The target was the 4-hydroxyphenylacetate catabolism regulatory protein HpaA from Flavobacteriaceae.

Target sequence: MNIPFFDLKPNNIQLLKPIFENLIEESKLNDNLGEKSIVSGVNYLLLHLTRMANDLKKNIKPKPTTTLEFSKLVGTTISQNLTVKDYADQLHLTVEKLNELCKENYGQNPKNIILEKKITEAKRLLYFTDLSIKEIAFQLGFEDSSYFSRIFKLKTNLSPSDFKSTR

Starting nanobody, numbered sequentially along the chain: QVQLQESGGGLVQAGGSLRLSCTTSGFTFGIDSLSWFRQAPGEEREFVGRIRLDTGSTRYADSVKGRFTISRDNAKNTFYLQMNSLKTEDTAVYYCAAFDIIWLELYWGQGTQVTVSS

Modelled complex:
């Protein structure tokens, strides 16, 4: 599959969300039927994702290769404190051109895209690992855990500690 | 769409008790825990306690441990915060919240005011 993501329409969300929710419930069961149900559900999900991707190819202009490269580059370097200029340089673009492409294709500037990916990763680390707040901040490329906590709270309305407490 | 509604807030004297309710609707399977938070005027929202839906296990902030108890009534889609030995420091707006593990999002109620007078 050559498309790493696509925009979800409301009816796609309506279809996919219950499938993911059922897979989570099945994963909590410790029986042989749970495992078989998970395998079947994953295959069903993959079929629907393939169908959605094929519809995108028919009806949507490809996104520019450069913005896809930007998204991939942010994902693989999330733990580094790279700037927008660093990404632009690696992509052989000016910062101005990178801003234009991100606005056109994602509706956001590249700094916000990077930050939102970091916040999403922070939620995952808080929920699924026992890393400390300082360790998470360091892993996400923040040099100051207090600044990380302030940004996390701005974006999520909770401190990292309080978010972790809902686990 | 998940919805939460708190009720049972009010004025109570220090040393007294109060029971808050949170009624849930708008079902999702991704909800794996239910929590209470509180926010005093001029302060940040703080964790009070949480109940796991799969095990029923509870966890509480140190400031309320031994005084507050979370329970759940699955038949009524309601969970509760029983608050005993209330202190003036417990005065706050109390919020219930549900955590969706699929989307890593919290869904919030509107809040209910609890005022503890001396």
């Amino acid at each position: 599959m050559n498309i790493p993501f696509f925009d979800l329409k409301p009816n796609n969300i309506q279809l996919l969300k219950p499938i993911f929710e059922n897979l989570i419930e099945e994963s909590k069961l410790n029986d042989n039927l749970g495992e078989k149900s998970i395998v079947s559900g994953v295959n069903y999900l993959l079929l629907h994702l393939t169908r959605m991707a094929n519809d995108l190819k028919k009806n949507i202009k490809p996104k520019p290769t450069t913005t896809l490269e930007f998204s991939k580059l942010v994902g693989t370097t999330i733990s580094q404190n790279l700037t927008v200029k660093d990404y632009a340089d690696q992509l052989h673009l000016t910062v101005e051109k990178l801003n234009e492409l991100c606005k056109e294709n994602y509706g956001q500037n590249p700094k916000n895209i990077i930050l939102e990916k970091k916040i999403t990763e922070a939620k995952r680390l808080l929920y699924f690992t026992d890393l400390s707040i300082k360790e998470i901040a360091f892993q996400l490329g923040f040099e100051d855990s207090s600044y990380f906590s302030r940004i996390f709270k701005l974006k999520t309305n909770l401190s990292p500690s309080d978010f972790k407490s809902t686990r | 769409q998940v919805q939460l509604q708190e009720s049972g807030g009010g004025l109570v004297q220090a040393g007294g008790s109060l029971r808050l309710s949170c009624t849930t609707s708008g079902f999702t399977f991704g909800i794996d825990s239910l929590s209470w938070f509180r926010q005093a005027p001029g302060e940040e929202r703080e964790f009070v306690g949480r109940i796991r839906l799969d095990t029923g296990s509870t966890r509480y902030a140190d400031s309320v441990k031994g005084r507050f108890t979370i329970s759940r009534d699955n038949a009524k889609n309601t969970f509760y915060l029983q608050m005993n030995s209330l202190k003036t420091e417990d005065t706050a707006v109390y919020y219930c919240a549900a955590f969706d593990i699929i989307w890593l999002e919290l869904y919030w109620g509107q809040g209910t005011q609890v005022t503890v007078s001396s």

All structures and outcomes below were computed from models of the interface, not measured.

## Step 1: Thr28 and Phe99

The starting nanobody, the first template, received Thr28→Tyr and Phe99→Lys. Thr28 in CDR1 had only grazed target Glu21, whereas Phe99 in CDR3 lay against target Tyr127 and Phe163. The variant scored far below the template and could not be placed reliably. Burying a charge between aromatic rings was the likelier cause, although neither mutation was tested alone.

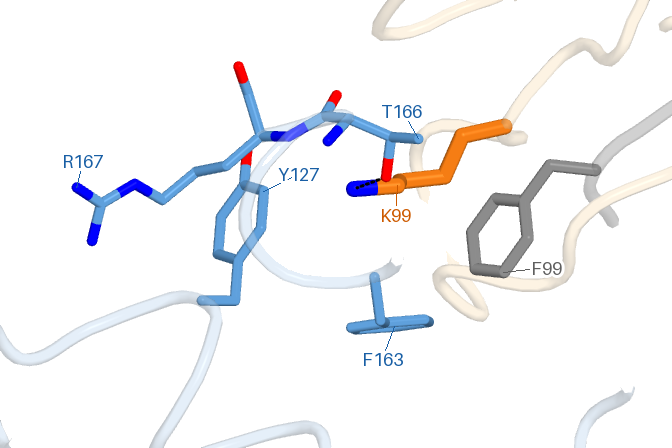
Phe99→Lys beside target Tyr127 and Phe163, with the old side chain gray, the new one orange and target residues blue. The close-ups each come from a single predicted structure, whose polar contacts are dashed; the text goes by what most predictions agree on, which may be fewer bonds.

## Step 2: Phe29 and Ile102

Phe29→Ser removed a CDR1 ring that touched target Glu21, Asn22 and Glu25, while Ile102→Leu reshaped a CDR3 contact with target Phe20, Glu21 and Ile24. Predicted binding was essentially unchanged, and the template was kept. Ser29 still met Glu25, and Leu102 retained Glu21 and Ile24, suggesting that the lost contacts mattered little.

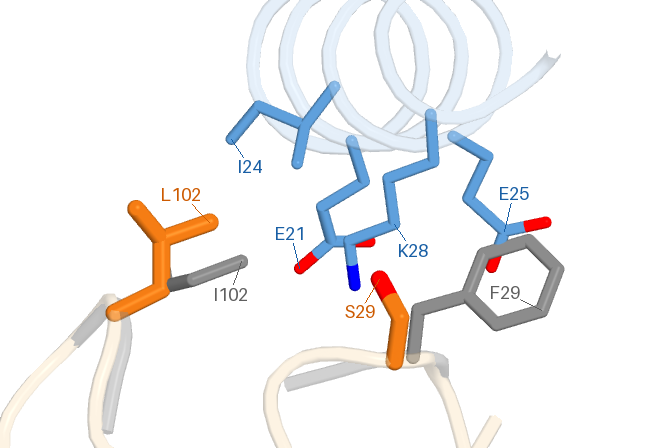
Phe29→Ser and Ile102→Leu near target Glu21, Ile24 and Glu25, with the template overlaid on the new pose.

## Step 3: Arg52 and Arg59

Arg52→Glu and Arg59→His both fell in CDR2. Arg52 had brushed target Tyr127 and Arg167, and Arg59 had hydrogen-bonded to the backbone of target Ser165 and Arg167. The pair underperformed severely in silico, yielding no dependable pose. Histidine may have been too short to reach that backbone, and glutamate may have been repelled by the target's C-terminal carboxylate.

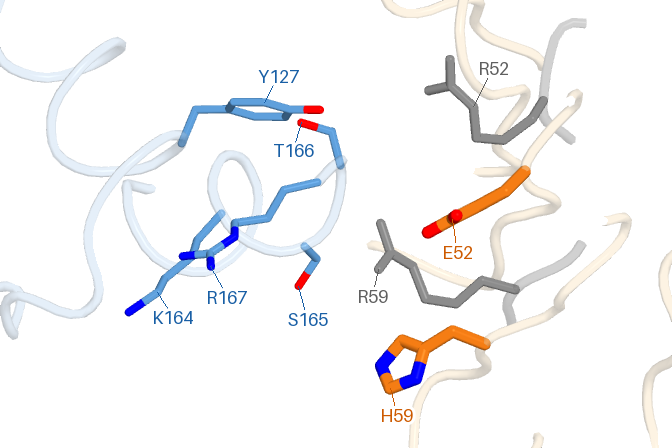
Arg52→Glu and Arg59→His with target Tyr127 and Lys164 through Arg167.

## Step 4: Arg50 and Arg59

Arg50→Lys and Arg59→Lys preserved the charge of CDR2. Arg50 had rested on target Thr166 and bonded to the Arg167 backbone, which Arg59 also held along with that of Ser165. These mutations were predicted to weaken binding greatly, and no credible complex emerged. Charge alone was apparently insufficient: lysine lacks the flat guanidinium group with which arginine bridges backbone oxygens.

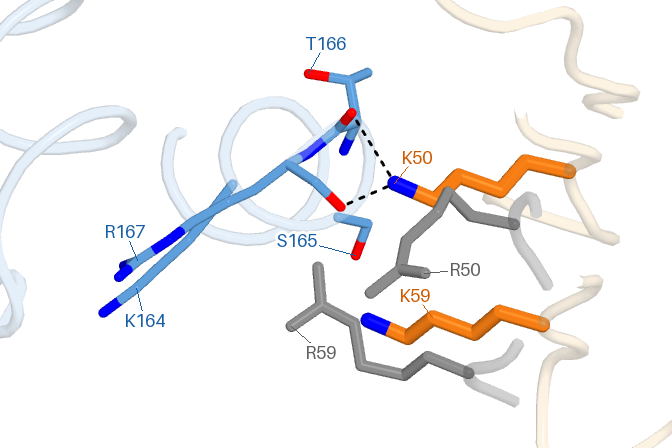
Arg50→Lys and Arg59→Lys beside target Lys164 through Arg167.

## Step 5: Thr28, Ser33 and Arg50

This step combined Thr28→Ser, Ser33→Ile and Arg50→Leu. Thr28 had scarcely reached target Glu21, but Ser33 in CDR1 and Arg50 had bonded to the target backbone at Thr166 and Arg167, respectively. The variant was far inferior by the score, and its placement was uncertain. Isoleucine and leucine side chains cannot donate hydrogen bonds, which plausibly explained the loss.

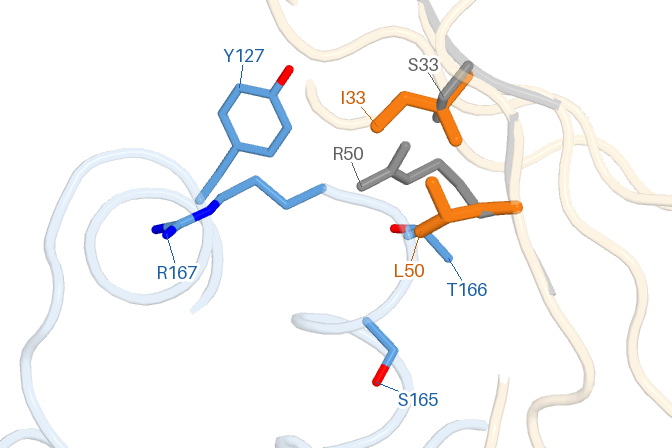
Ser33→Ile and Arg50→Leu near target Thr166 and Arg167, with the variant overlaid on the template's pose.

## Step 6: Phe29 and Asp32

Phe29→Glu and Asp32→Asn altered CDR1, where Phe29 had contacted target Glu21, Asn22 and Glu25, and Asp32 had hydrogen-bonded to target Tyr127. The variant scored about level with the template and was not adopted. Glu29 formed a salt bridge with target Lys28, perhaps offsetting the lost packing. Asn32 kept the bond to Tyr127, which therefore seemed not to require a charge.

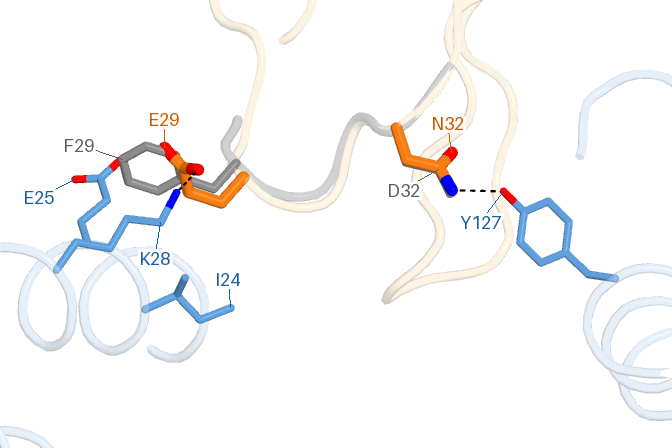
Phe29→Glu and Asp32→Asn with target Lys28 and Tyr127, the template overlaid on the new pose.

## Step 7: Ser33 and Ile102

Ser33→Thr was paired with Ile102→Gln. Ser33 had bonded to the backbone of target Thr166, and Ile102 had leaned on target Phe20, Glu21 and Ile24. This variant outperformed the template in silico and replaced it. Thr33 kept the backbone bond, while Gln102 found no lasting partner. Threonine's branch may have steadied its hydroxyl, but the contacts did not explain the gain or assign it to either mutation.

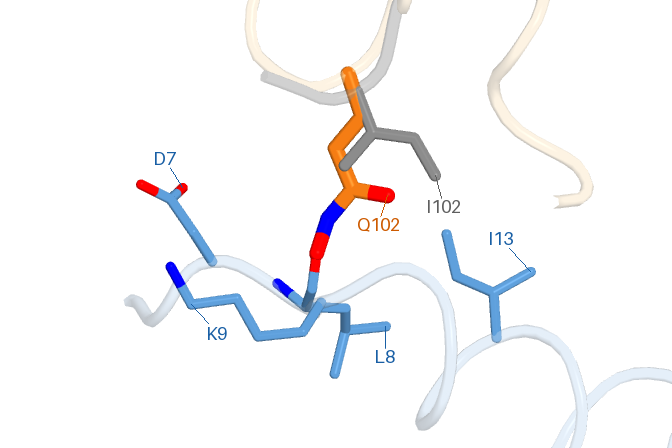
Ile102→Gln with target Asp7, Leu8, Lys9 and Ile13, the previous template overlaid on the new pose.

## Step 8: Arg50 and Leu106

Arg50→Asp reversed the charge facing target Thr166 and Arg167, and Leu106→Phe enlarged a CDR3 residue touching target Leu158. The variant was predicted to bind more weakly. Phe106 additionally reached target Phe163 and Thr166, but Asp50 disengaged and the pose shifted. Binder Arg45 and Arg59 gained contacts with target Asn157 and Thr166, respectively, whereas binder Asp32 and Thr33 lost their hydrogen bonds and binder Phe47 left target Ser165. The added packing probably could not compensate for the disrupted polar network.

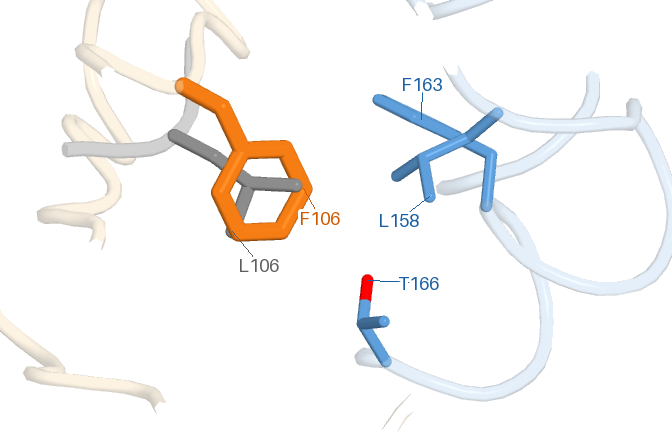
Leu106→Phe among target Leu158, Phe163 and Thr166.

## Step 9: Gln102 and Leu104

Gln102→Asp and Leu104→Trp changed CDR3. Gln102 had lacked a stable contact, while Leu104 had lain against target Lys123 and Arg124 and bonded to Lys123 through its own backbone. The pair scored below the template. Trp104 kept these interactions and added target Tyr127 and Phe128, and Asp102 remained unengaged. The contacts left the decline unexplained, though bulk or the added charge may have contributed.

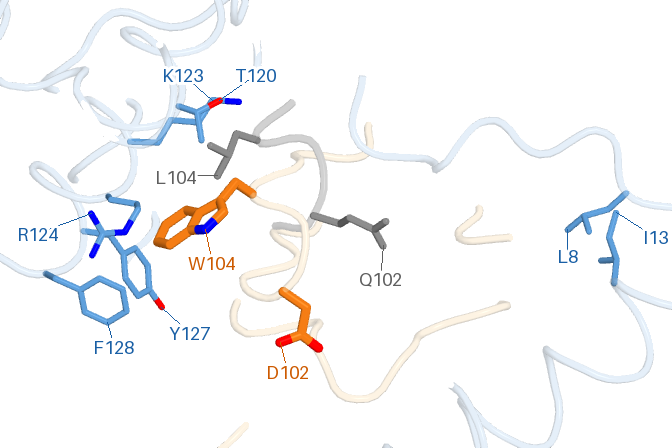
Gln102→Asp and Leu104→Trp with target residues including Lys123, Arg124, Tyr127 and Phe128.

## Step 10: Thr28 and Arg50

Thr28→Met changed a residue by then without a steady partner, and Arg50→Asn shortened one that engaged target Thr166 and Arg167. The result was inferior by the score. Met28 stayed free, while Asn50 hydrogen-bonded to the backbone of target Ser165, Thr166 and Arg167. Arginine's charge and packing may have been worth more than these neutral bonds.

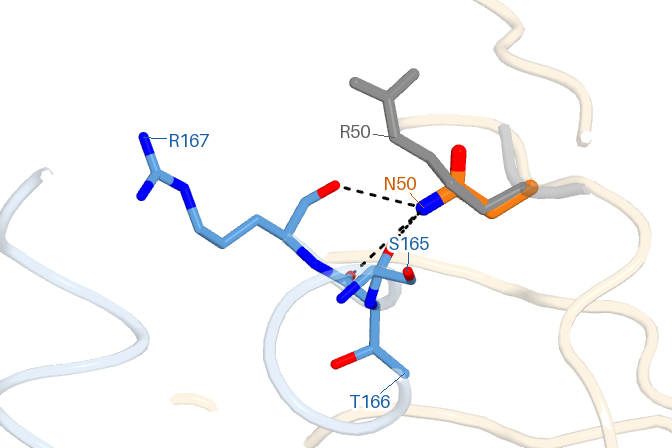
Arg50→Asn beside target Ser165, Thr166 and Arg167, with the template overlaid on the new pose.

## Step 11: Ser35, Arg50 and Phe99

Ser35→Tyr, Arg50→Gln and Phe99→Tyr were introduced together. Ser35 in CDR1 had just reached target Thr166, Arg50 had held target Thr166 and Arg167, and Phe99 had adjoined target Tyr127 and Phe163. The variant underperformed by a wide margin in silico, with no trustworthy pose. Crowding by either tyrosine or loss of the arginine could have been responsible.

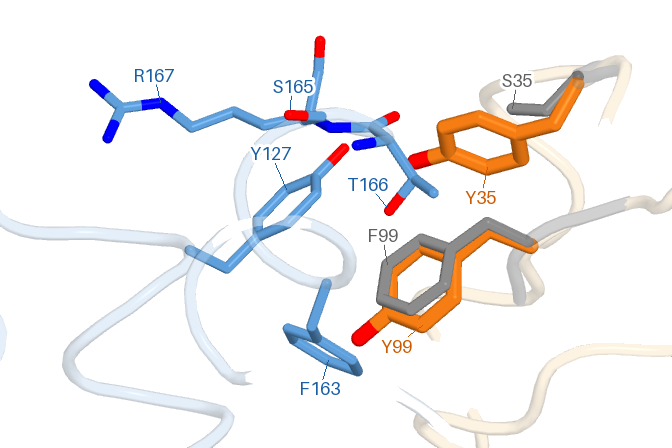
Ser35→Tyr and Phe99→Tyr near target Tyr127, Phe163 and Thr166, with the variant overlaid on the template's pose.

## Step 12: Gln102 and Leu104

Gln102→Leu and Leu104→Gln swapped the unengaged glutamine with the leucine resting on target Lys123 and Arg124. The swap was predicted to weaken binding sharply. Gln104 kept its backbone bond and packing with Lys123 but lost Arg124, and Leu102 only skimmed target Phe20. A nonpolar residue at 104 probably better covered the aliphatic stems of these target side chains, although removing Gln102 may also have undone the gain of step 7.

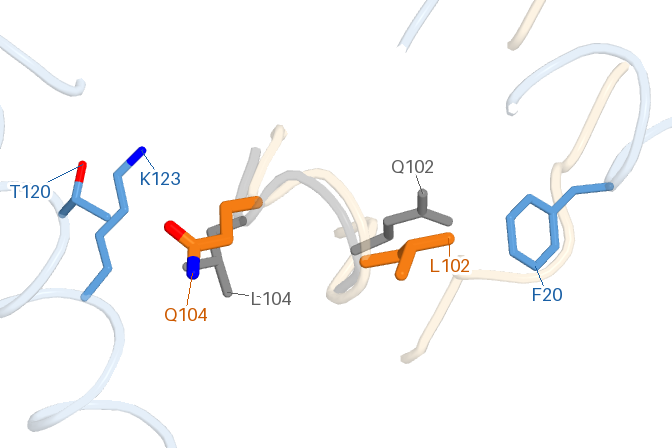
Gln102→Leu and Leu104→Gln with target Phe20, Thr120 and Lys123, the template overlaid on the new pose.

## Step 13: Ser35 and Ile101

Ser35→Asn lengthened a side chain at the fringe of target Thr166, and Ile101→Leu moved a CDR3 branch lying against target Tyr127 and Phe128. The variant scored above the template, and both mutations were carried forward. Asn35 now packed against Thr166, while Leu101 kept the same aromatic partners. Filling a small gap beside Thr166 was a plausible reason, though the mutations were not separated.

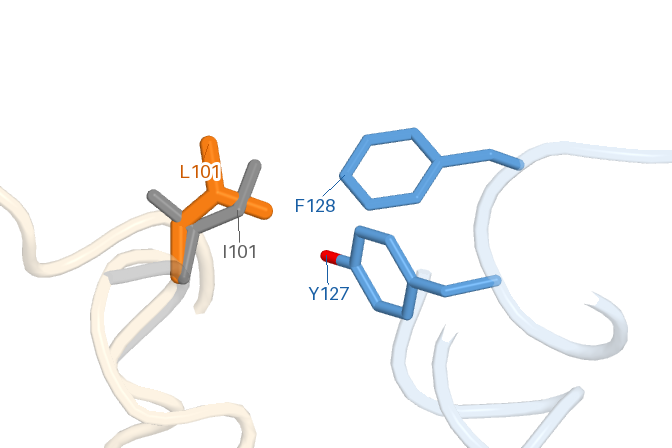
Ile101→Leu beside target Tyr127 and Phe128, with the previous template overlaid on the new pose.

## Step 14: Phe29, Phe99 and Leu101

Phe29→Ser and Phe99→Met accompanied the reversion Leu101→Ile. Phe29 no longer had a consistent contact, Phe99 had touched target Tyr127 and Phe163, and Leu101 had touched target Tyr127 and Phe128. Predicted to bind more tightly, this variant became the template. Ser29 remained free, and Met99 and Ile101 inherited their predecessors' partners. Elsewhere, binder Phe47 gained target Thr166 and binder Leu104 gained target Tyr127. Flexible, nonpolar methionine may have let the surfaces settle closer, but its effect was not isolated.

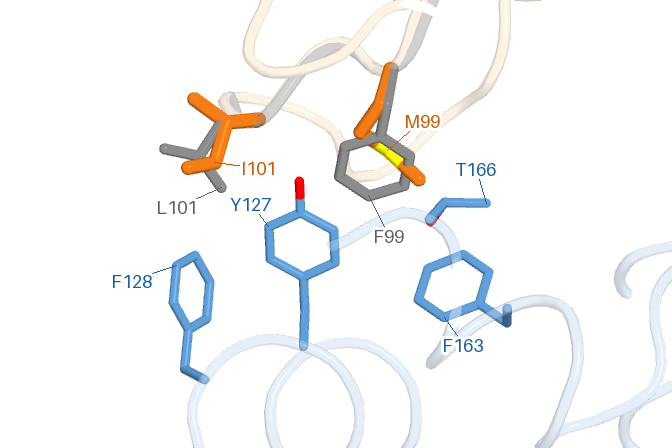
Phe99→Met and Leu101→Ile among target Tyr127, Phe128 and Phe163, with the previous template overlaid on the new pose.

## Step 15: Arg52 and Arg59

Arg52→Tyr replaced a glancing contact with target Tyr127 and Arg167, and Arg59→Lys replaced a donor to the backbone of target Ser165 and Arg167. The variant scored far below the template and gave no reliable complex. As in steps 3 and 4, losing the backbone bonds of Arg59 was a likely cause, although Tyr52 may have contributed.

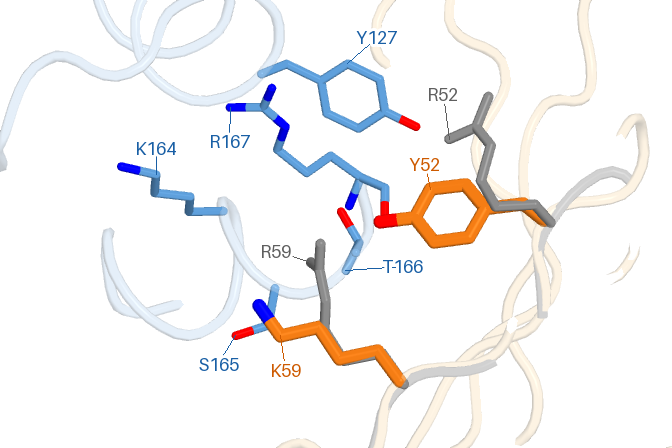
Arg52→Tyr and Arg59→Lys near target Tyr127, Ser165 and Arg167, with the variant overlaid on the template's pose.

## Final design and predicted preferences

The best design came from step 14 and scored far above the start, with a confidently predicted interface. It carried Phe29→Ser, Ser33→Thr, Ser35→Asn, Phe99→Met and Ile102→Gln.

Final sequence: QVQLQESGGGLVQAGGSLRLSCTTSGFTSGIDTLNWFRQAPGEEREFVGRIRLDTGSTRYADSVKGRFTISRDNAKNTFYLQMNSLKTEDTAVYYCAAMDIQWLELYWGQGTQVTVSS

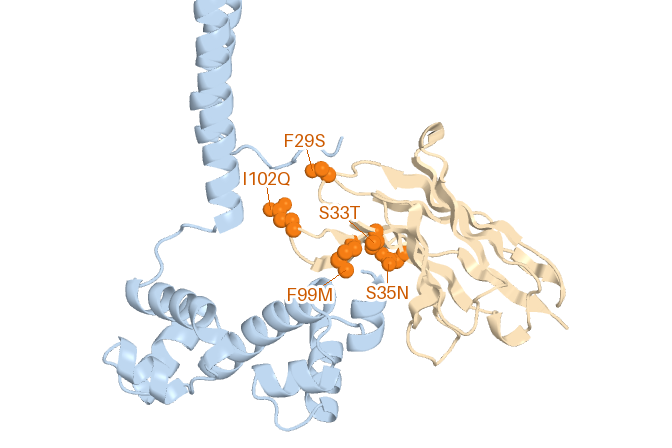
The final complex, with the target pale blue, the binder pale orange and side chains that differ from the start as orange spheres.

The predictions favored a polar grip on the target's C-terminal backbone, using arginines at binder positions 50 and 59 and a small hydroxyl residue at 33, with a modest side chain such as asparagine at 35 against target Thr166. Around target Tyr127, Phe128 and Phe163, they favored medium-sized nonpolar binder residues: methionine at 99, isoleucine or leucine at 101 and leucine at 104. Aspartate or asparagine at 32 supplied a hydrogen bond to Tyr127. The unmutated framework residues Phe37, Phe47 and Trp108 added packing, and binder Glu44 and Glu105 paired with target Lys153 and Lys123, respectively. Binder positions 29 and 102 did not need to be hydrophobic.

Because mutations always came in combination, the cautions remain inferences. The predictions disfavored replacing binder Arg50 or Arg59, even with lysine, and disfavored variants carrying isoleucine at 33, tyrosine at 35, lysine or tyrosine at 99, or glutamine or tryptophan at 104.